User: What chemical problem does a nanobody face on this SpoIIAA-like protein from Alphaproteobacteria?

Reply: The site spans a helix, strands and loops, mixing greasy side chains with acidic residues and histidines. A binder has to cover the nonpolar surface without stranding polar groups away from water. All structures and binding effects here are predictions from modelled interfaces, not measurements.

User: Here is the target: MPITWGVDHDHRIVSATGSGVLTKTDFDGYLDELAAAATLSFGKIFHMDNCRLEMSKEDLVSIGARIRSHEVDQLMGRVAVVAASDELHEQAEKFNAKVLAARPLRVFRDVASAFAWLSDAPIDRAQFVNSRSMAR

Here is the starting nanobody: EVQLVESGGGLVQPGGSLRLSCTASGMGFEILAMGWYRQAPGNQRELAATILSNGRTRYADSVKGRFTISRDKNTVYLQMNSLKPEDTAVYYCHLFVFLPSRLLKSYWGQGTQVTVSS

Computed backbone of the complex, before any changes:
Amino acid sequence: MPITWGVDHDHRIVSATGSGVLTKTDFDGYLDELAAAATLSFGKIFHMDNCRLEMSKEDLVSIGARIRSHEVDQLMGRVAVVAASDELHEQAEKFNAKVLAARPLRVFRDVASAFAWLSDAPIDRAQFVNSRSMAR
Amino acid sequence: EVQLVESGGGLVQPGGSLRLSCTASGMGFEILAMGWYRQAPGNQRELAATILSNGRTRYADSVKGRFTISRDKNTVYLQMNSLKPEDTAVYYCHLFVFLPSRLLKSYWGQGTQVTVSS
């Protein structure tokens, strides 16, 4: 499985790692696993440093539609993407720009910054959604 | 393996002070946060104070202004001043880390009793 993940139930955070070439099928499988584990509402850290995305515009639209279908029934957790290289950082930003969803997504260069953002309880999901979605 | 060594609890009168300490030992992890949770009889475990690796601190409303969390390398300290009977609880050291496997993990201390006599 080119996406591996674990969960910390105490902080309600999923830590996921992509490896190699990631396709829409790989991402759909990852979402299926999170849904089965009832962790779609958890915060997520997604590590991209050992992978690249191979997804068409149609794939990204489809992924966005799937995420929005889950948002009808529950609040999807924030996603913090860790991408240290400029190339990976740019890929993550392009992904976010084309995947239209209400849940906040931000790109970070390191895990500590990602975790700090996910753990910022006083600025909860309503402020982040307005900040991320509107500041686009 | 990660080990947490706690110290500093005890019995004090209202208005007194205690200082808790907790040292994390082990290798192969990056500390994201250290802190203290507490559990009074009949209650659920709740956050008392935490300090993130970037130095940001967070406190429960009930202890703000009275408790101060600080960290020196792998040791976290909780200075507890102006103690009240409602602060009576078992205080658990909490360590939150990023592992080389890129998983996140929590470790918990065995707990130290703090009793504020009324």

Numbering runs sequentially along each chain. In CDR1, binder L32 rests against A112 and F115 on the target's helix. Is L32I likely to make the binder stickier?

Reply: No, likely far less sticky, so leucine stays. The mutant has no reliable docked arrangement. Isoleucine is equally greasy but branches closer to the backbone, which may spoil the fit or the loop's shape.

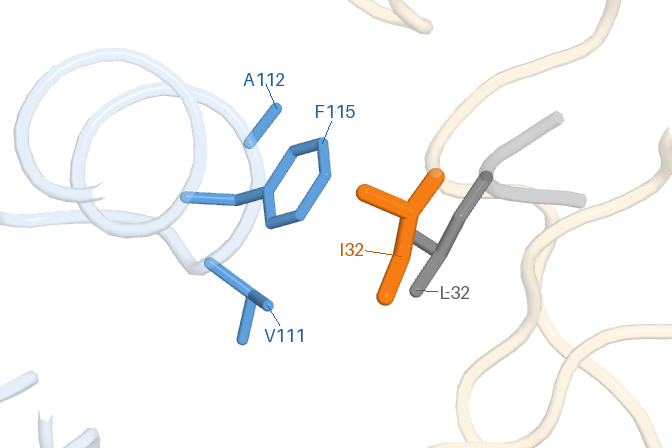
L32I beside target V111, A112 and F115, with the old side chain gray, the new one orange and target residues blue. Throughout, dashed lines are the polar contacts of just the one model drawn; the discussion ignores those that don't recur across predictions.

User: R102 in CDR3 lies against target T17 and H47, and its backbone hydrogen-bonds to S15. Would an R102K mutant lose grip?

Reply: No, its predicted grip tightens, and it becomes the parent sequence. Lysine preserves the charge and the backbone bond, but the packing goes, as does a hydrogen bond from binder S106 to target D8. Those losses don't explain the gain.

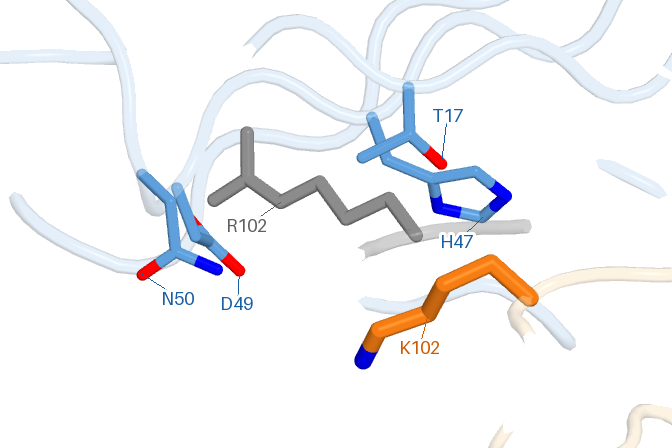
R102K near target T17, H47, D49 and N50.

User: Binder L104, also in CDR3, sits on the target's strand residues I13 and S15. Does L104N favour binding or disfavour it?

Reply: It strongly disfavours it in the prediction, and no convincing complex emerges. Asparagine is similar in size, but its polar amide is probably a poor cover for I13's hydrocarbon. The parent sequence keeps leucine.

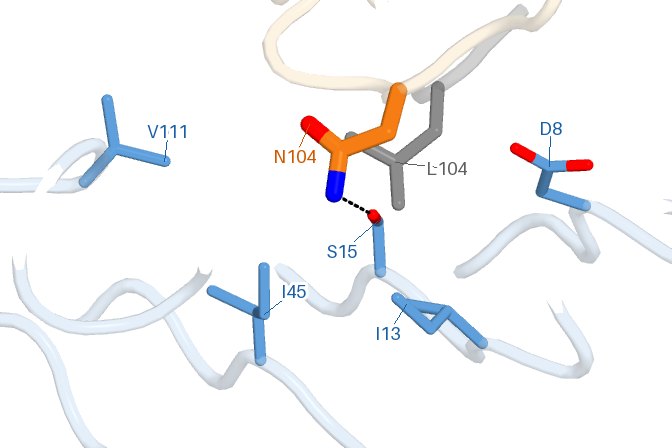
L104N among target D8, I13, S15, I45 and V111.

User: R58 in CDR2 hydrogen-bonds to the backbone of target S119. Does R58V compromise binding relative to the parent sequence?

Reply: Yes, predicted binding suffers badly, so arginine stays. Valine makes no lasting contact with the target. Its short side chain cannot donate a hydrogen bond, which plausibly costs the binder an anchor on the helix.

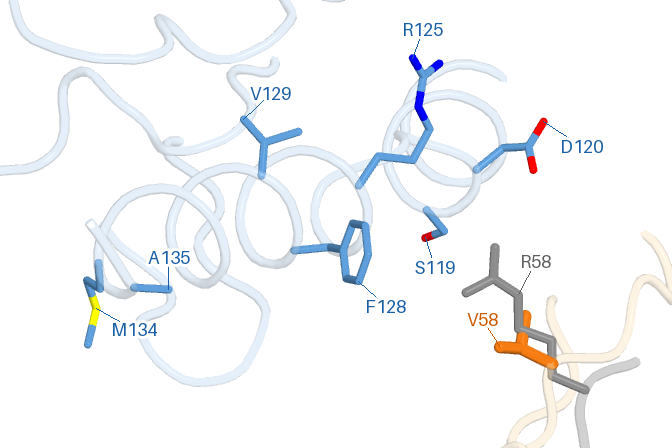
R58V with nearby target residues including S119, D120 and R125.

User: In the parent sequence, binder L32 touches target V111 as well as A112 and F115. Would L32W strengthen the grip?

Reply: No, the modelled grip weakens greatly, and the substitution is dropped. The mutant finds no dependable pose. Tryptophan offers more nonpolar surface, but its rigid rings may be too bulky for this spot.

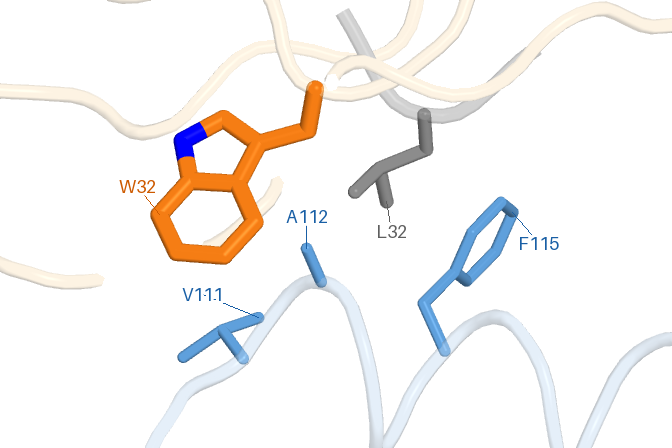
L32W beside target V111, A112 and F115.

User: Next door, binder A33 only grazes target F115. Would you expect A33W to loosen the hold?

Reply: No, the predicted hold is about unchanged, and the parent sequence stands. The binder shifts, and tryptophan meets target H11, F115 and F128. Binder Y37 gains a hydrogen bond to H11, and K102 settles against T17 and H47. However, K102 loses its backbone bond to S15, and binder L104 leaves I13. The gains and losses may cancel.

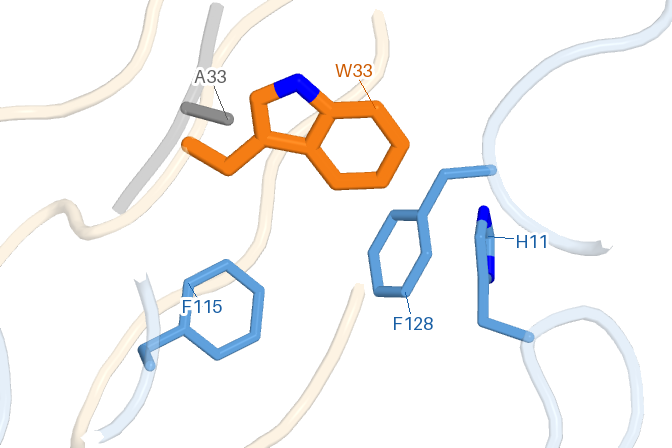
A33W with target H11, F115 and F128.

User: F96 in CDR3 lies against target D8, H11 and F115. Is F96I likely to make the binder stickier?

Reply: No, likely less sticky, so phenylalanine stays. Isoleucine keeps H11 and F115 but loses D8, while binder L104 picks up F115. The ring may fill this space better, though the contacts alone don't establish the cause.

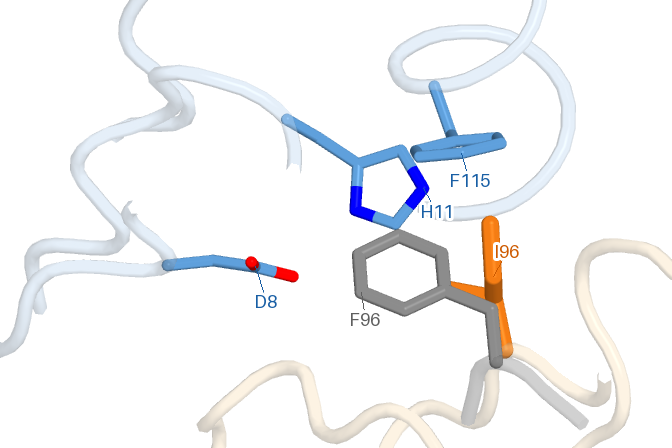
F96I with target D8, H11 and F115.

User: Consider binder L32 again, against target V111, A112 and F115. If the L32V mutant were made, would it lose grip?

Reply: Yes, its grip is predicted to loosen sharply, with no trustworthy pose. Smaller, larger and same-sized nonpolar replacements all fare poorly, suggesting that leucine's particular shape matters. It stays.

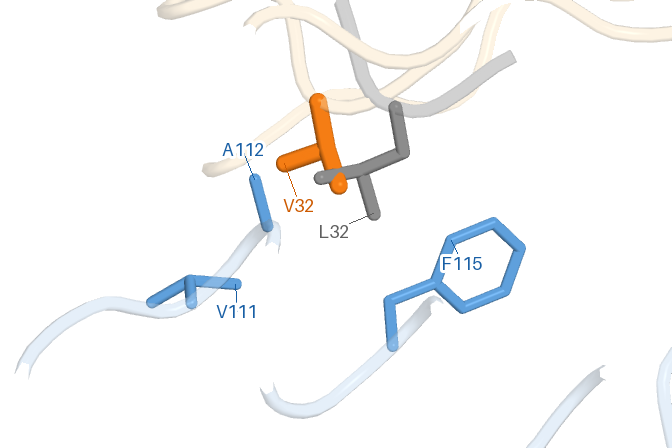
L32V beside target V111, A112 and F115.

User: L103 in CDR3 lies over G6 on a target strand. Does L103D favour binding or disfavour it?

Reply: It heavily disfavours predicted binding and is set aside. Aspartate holds no steady contact with the target. Glycine leaves a flat patch that leucine can cover, whereas a carboxylate probably prefers to remain in water.

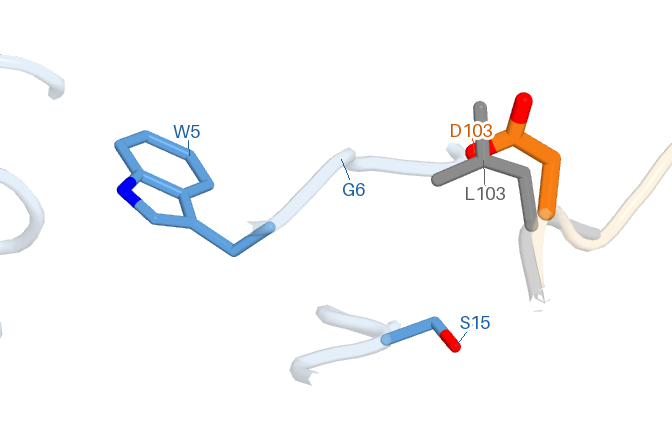
L103D near target W5, G6 and S15.

User: S101 in CDR3 has no persistent contact with the target. Does S101G compromise binding?

Reply: Yes, severely in the prediction, so serine stays. Glycine makes no lasting contact either, but the pose moves and binder K102 meets target H47. The contacts don't account for the loss. Glycine's extra freedom may unsettle the loop.

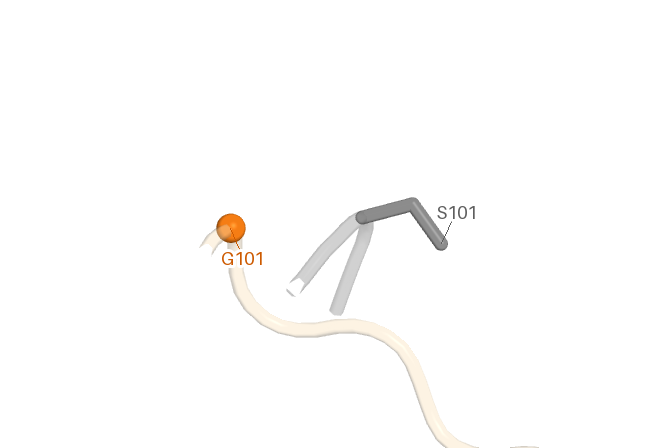
S101G, with no target residue close enough to be drawn.

User: S53 in CDR2 just brushes target A112. Would S53A strengthen the grip?

Reply: No, predicted binding stays roughly where it was, and the parent sequence is retained. Alanine brushes A112 in the same way, so the hydroxyl seems to contribute little.

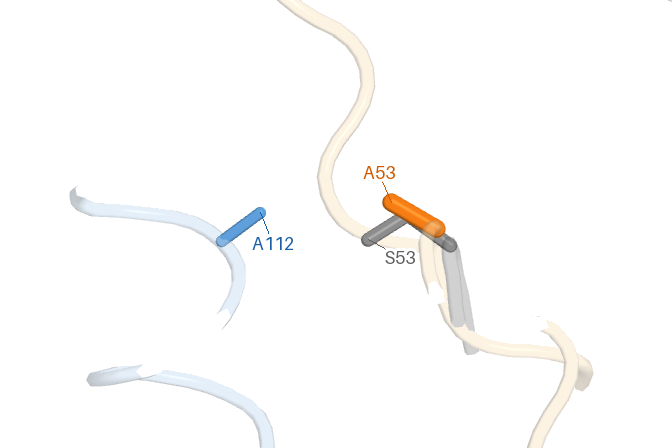
S53A near target A112.

User: S106 in CDR3 now only lightly touches target D8, D10 and H11. Would you expect S106F to loosen the hold?

Reply: Yes, the modelled hold loosens drastically, and no reliable complex forms. A large nonpolar ring probably crowds this polar corner and shields its carboxylates from water. Serine stays.

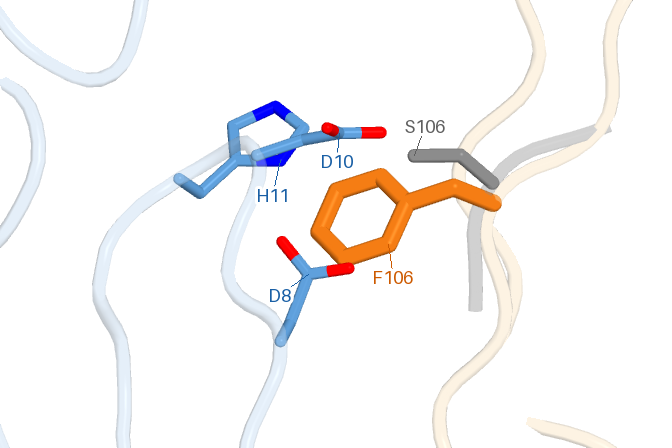
S106F laid onto the parent sequence's pose, near target D8, D10 and H11.

User: Binder A33 still makes only glancing contact with target F115. Is A33M likely to make the binder stickier?

Reply: Yes, likely stickier, and this mutant becomes the parent sequence. The pose shifts, and methionine nestles against target H11 and F115. Tryptophan reaches them too, but methionine's slim, flexible chain may fill the gap without displacing other contacts.

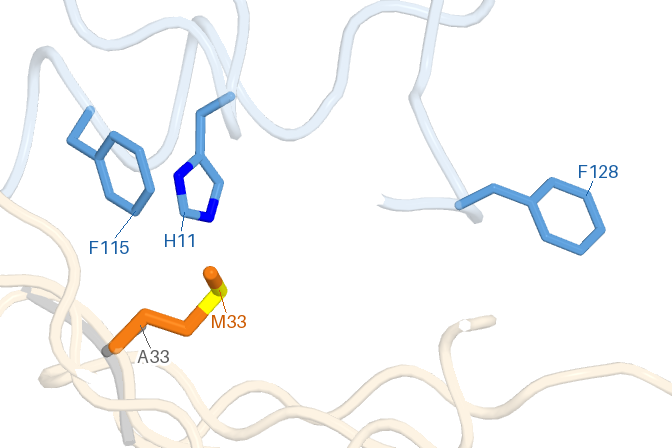
A33M with target H11, F115 and F128.

User: F98 in CDR3 rests on target H47 and V111. Would an F98D mutant lose grip?

Reply: No, its predicted grip stays about the same, so it is not carried forward. Aspartate keeps V111 but loses H47, and binder L104 leaves target I13. Meanwhile, binder H94 touches and hydrogen-bonds to target H11. Binder R58 bonds to the S119 backbone and escapes the like charge of target R125. These adjustments may offset the missing ring.

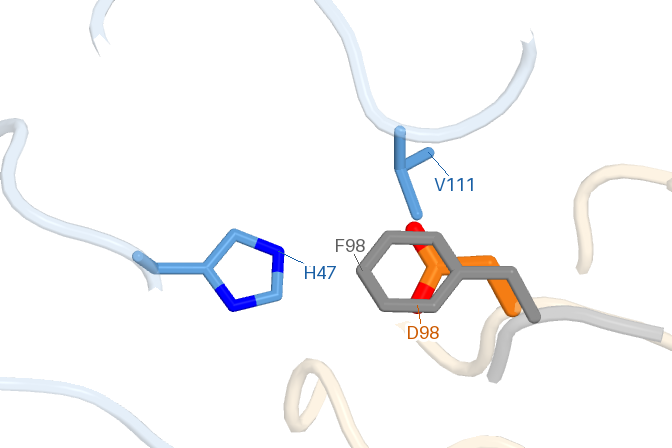
F98D with target H47 and V111.

User: With M33 in place, binder F96 still touches target D8, H11 and F115. Does F96V favour binding or disfavour it?

Reply: Neither, it seems from the prediction, so phenylalanine stays. Like isoleucine, valine keeps H11 and F115, loses D8 and lets binder L104 reach F115. Here the pose also shifts, binder Y37 meets target F128, and binder H94 hydrogen-bonds to H11, perhaps compensating. The isoleucine mutant has a different parent sequence, so the difference cannot be pinned on the side chain alone.

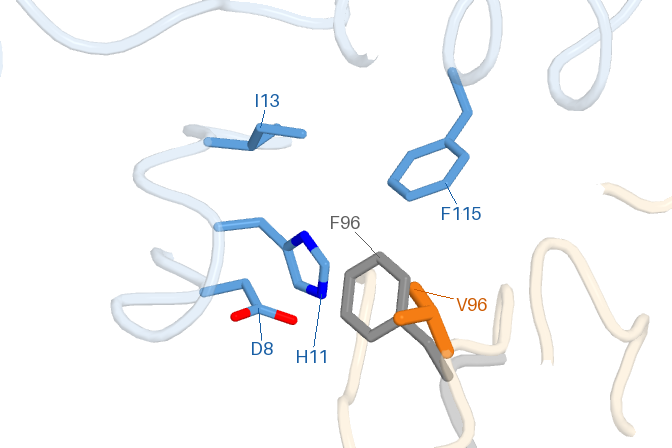
F96V among target D8, H11, I13 and F115.

User: Y59 in CDR2 makes no steady contact with the target. Does Y59R compromise binding?

Reply: No, it's a predicted improvement and is kept. Arginine has no steady contact either, yet binder H94 gains a hydrogen bond to target H11, and binder S106 bonds to D8 through both backbone and side chain. The effect appears indirect, and the contacts don't reveal how it arises.

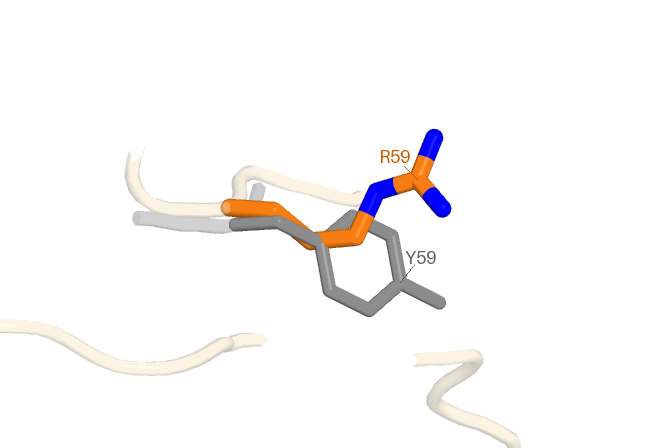
Y59R, with no target residue close enough to be drawn.

User: Which design comes out best overall?

Reply: The one combining R102K, A33M and Y59R. Its predicted binding is far better than the starting nanobody's, and its interface is modelled with confidence.

Its sequence is: EVQLVESGGGLVQPGGSLRLSCTASGMGFEILMMGWYRQAPGNQRELAATILSNGRTRRADSVKGRFTISRDKNTVYLQMNSLKPEDTAVYYCHLFVFLPSKLLKSYWGQGTQVTVSS

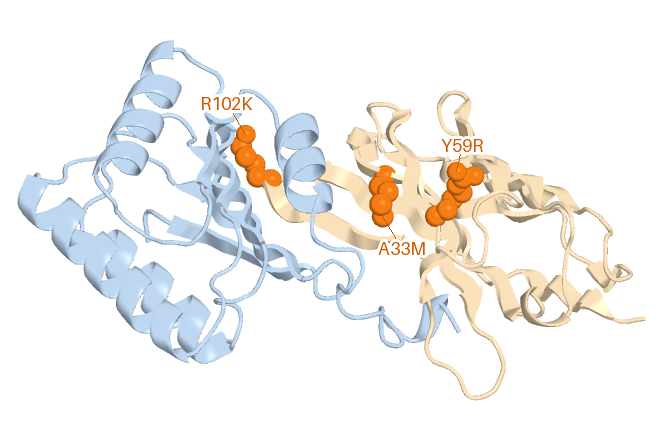
The whole final complex, with the target pale blue, the binder pale orange, and R102K, A33M and Y59R as orange spheres.

User: What does this target want from a binder?

Reply: The predictions favour a nonpolar cluster around target F115, formed by binder L32, M33, L52 and F96. Position 32 needs leucine among the residues tried, and 33 does best with flexible methionine. Phenylalanine is a safe choice at 96, although valine is tolerated alongside M33. On the target's strands, the predictions favour leucines at binder 103 and 104, covering G6 and I13, and lysine at 102, with its backbone bonded to S15.

Polar contacts complete the modelled interface. Binder R58 bonds to the target's S119 backbone, and a small S106 bonds to D8 and D10. Binder R56 pairs with target D120, H94 with H11, and W108 with D10, though no substitution tests those residues. Away from direct contact, serine is favoured at binder 101 and arginine at 59, while 53 and 98 tolerate the replacements tried.

The predictions argue against reshaping binder L32, shortening R58 to valine, putting polar groups at 103 or 104, glycine at 101, or a bulky ring at 106.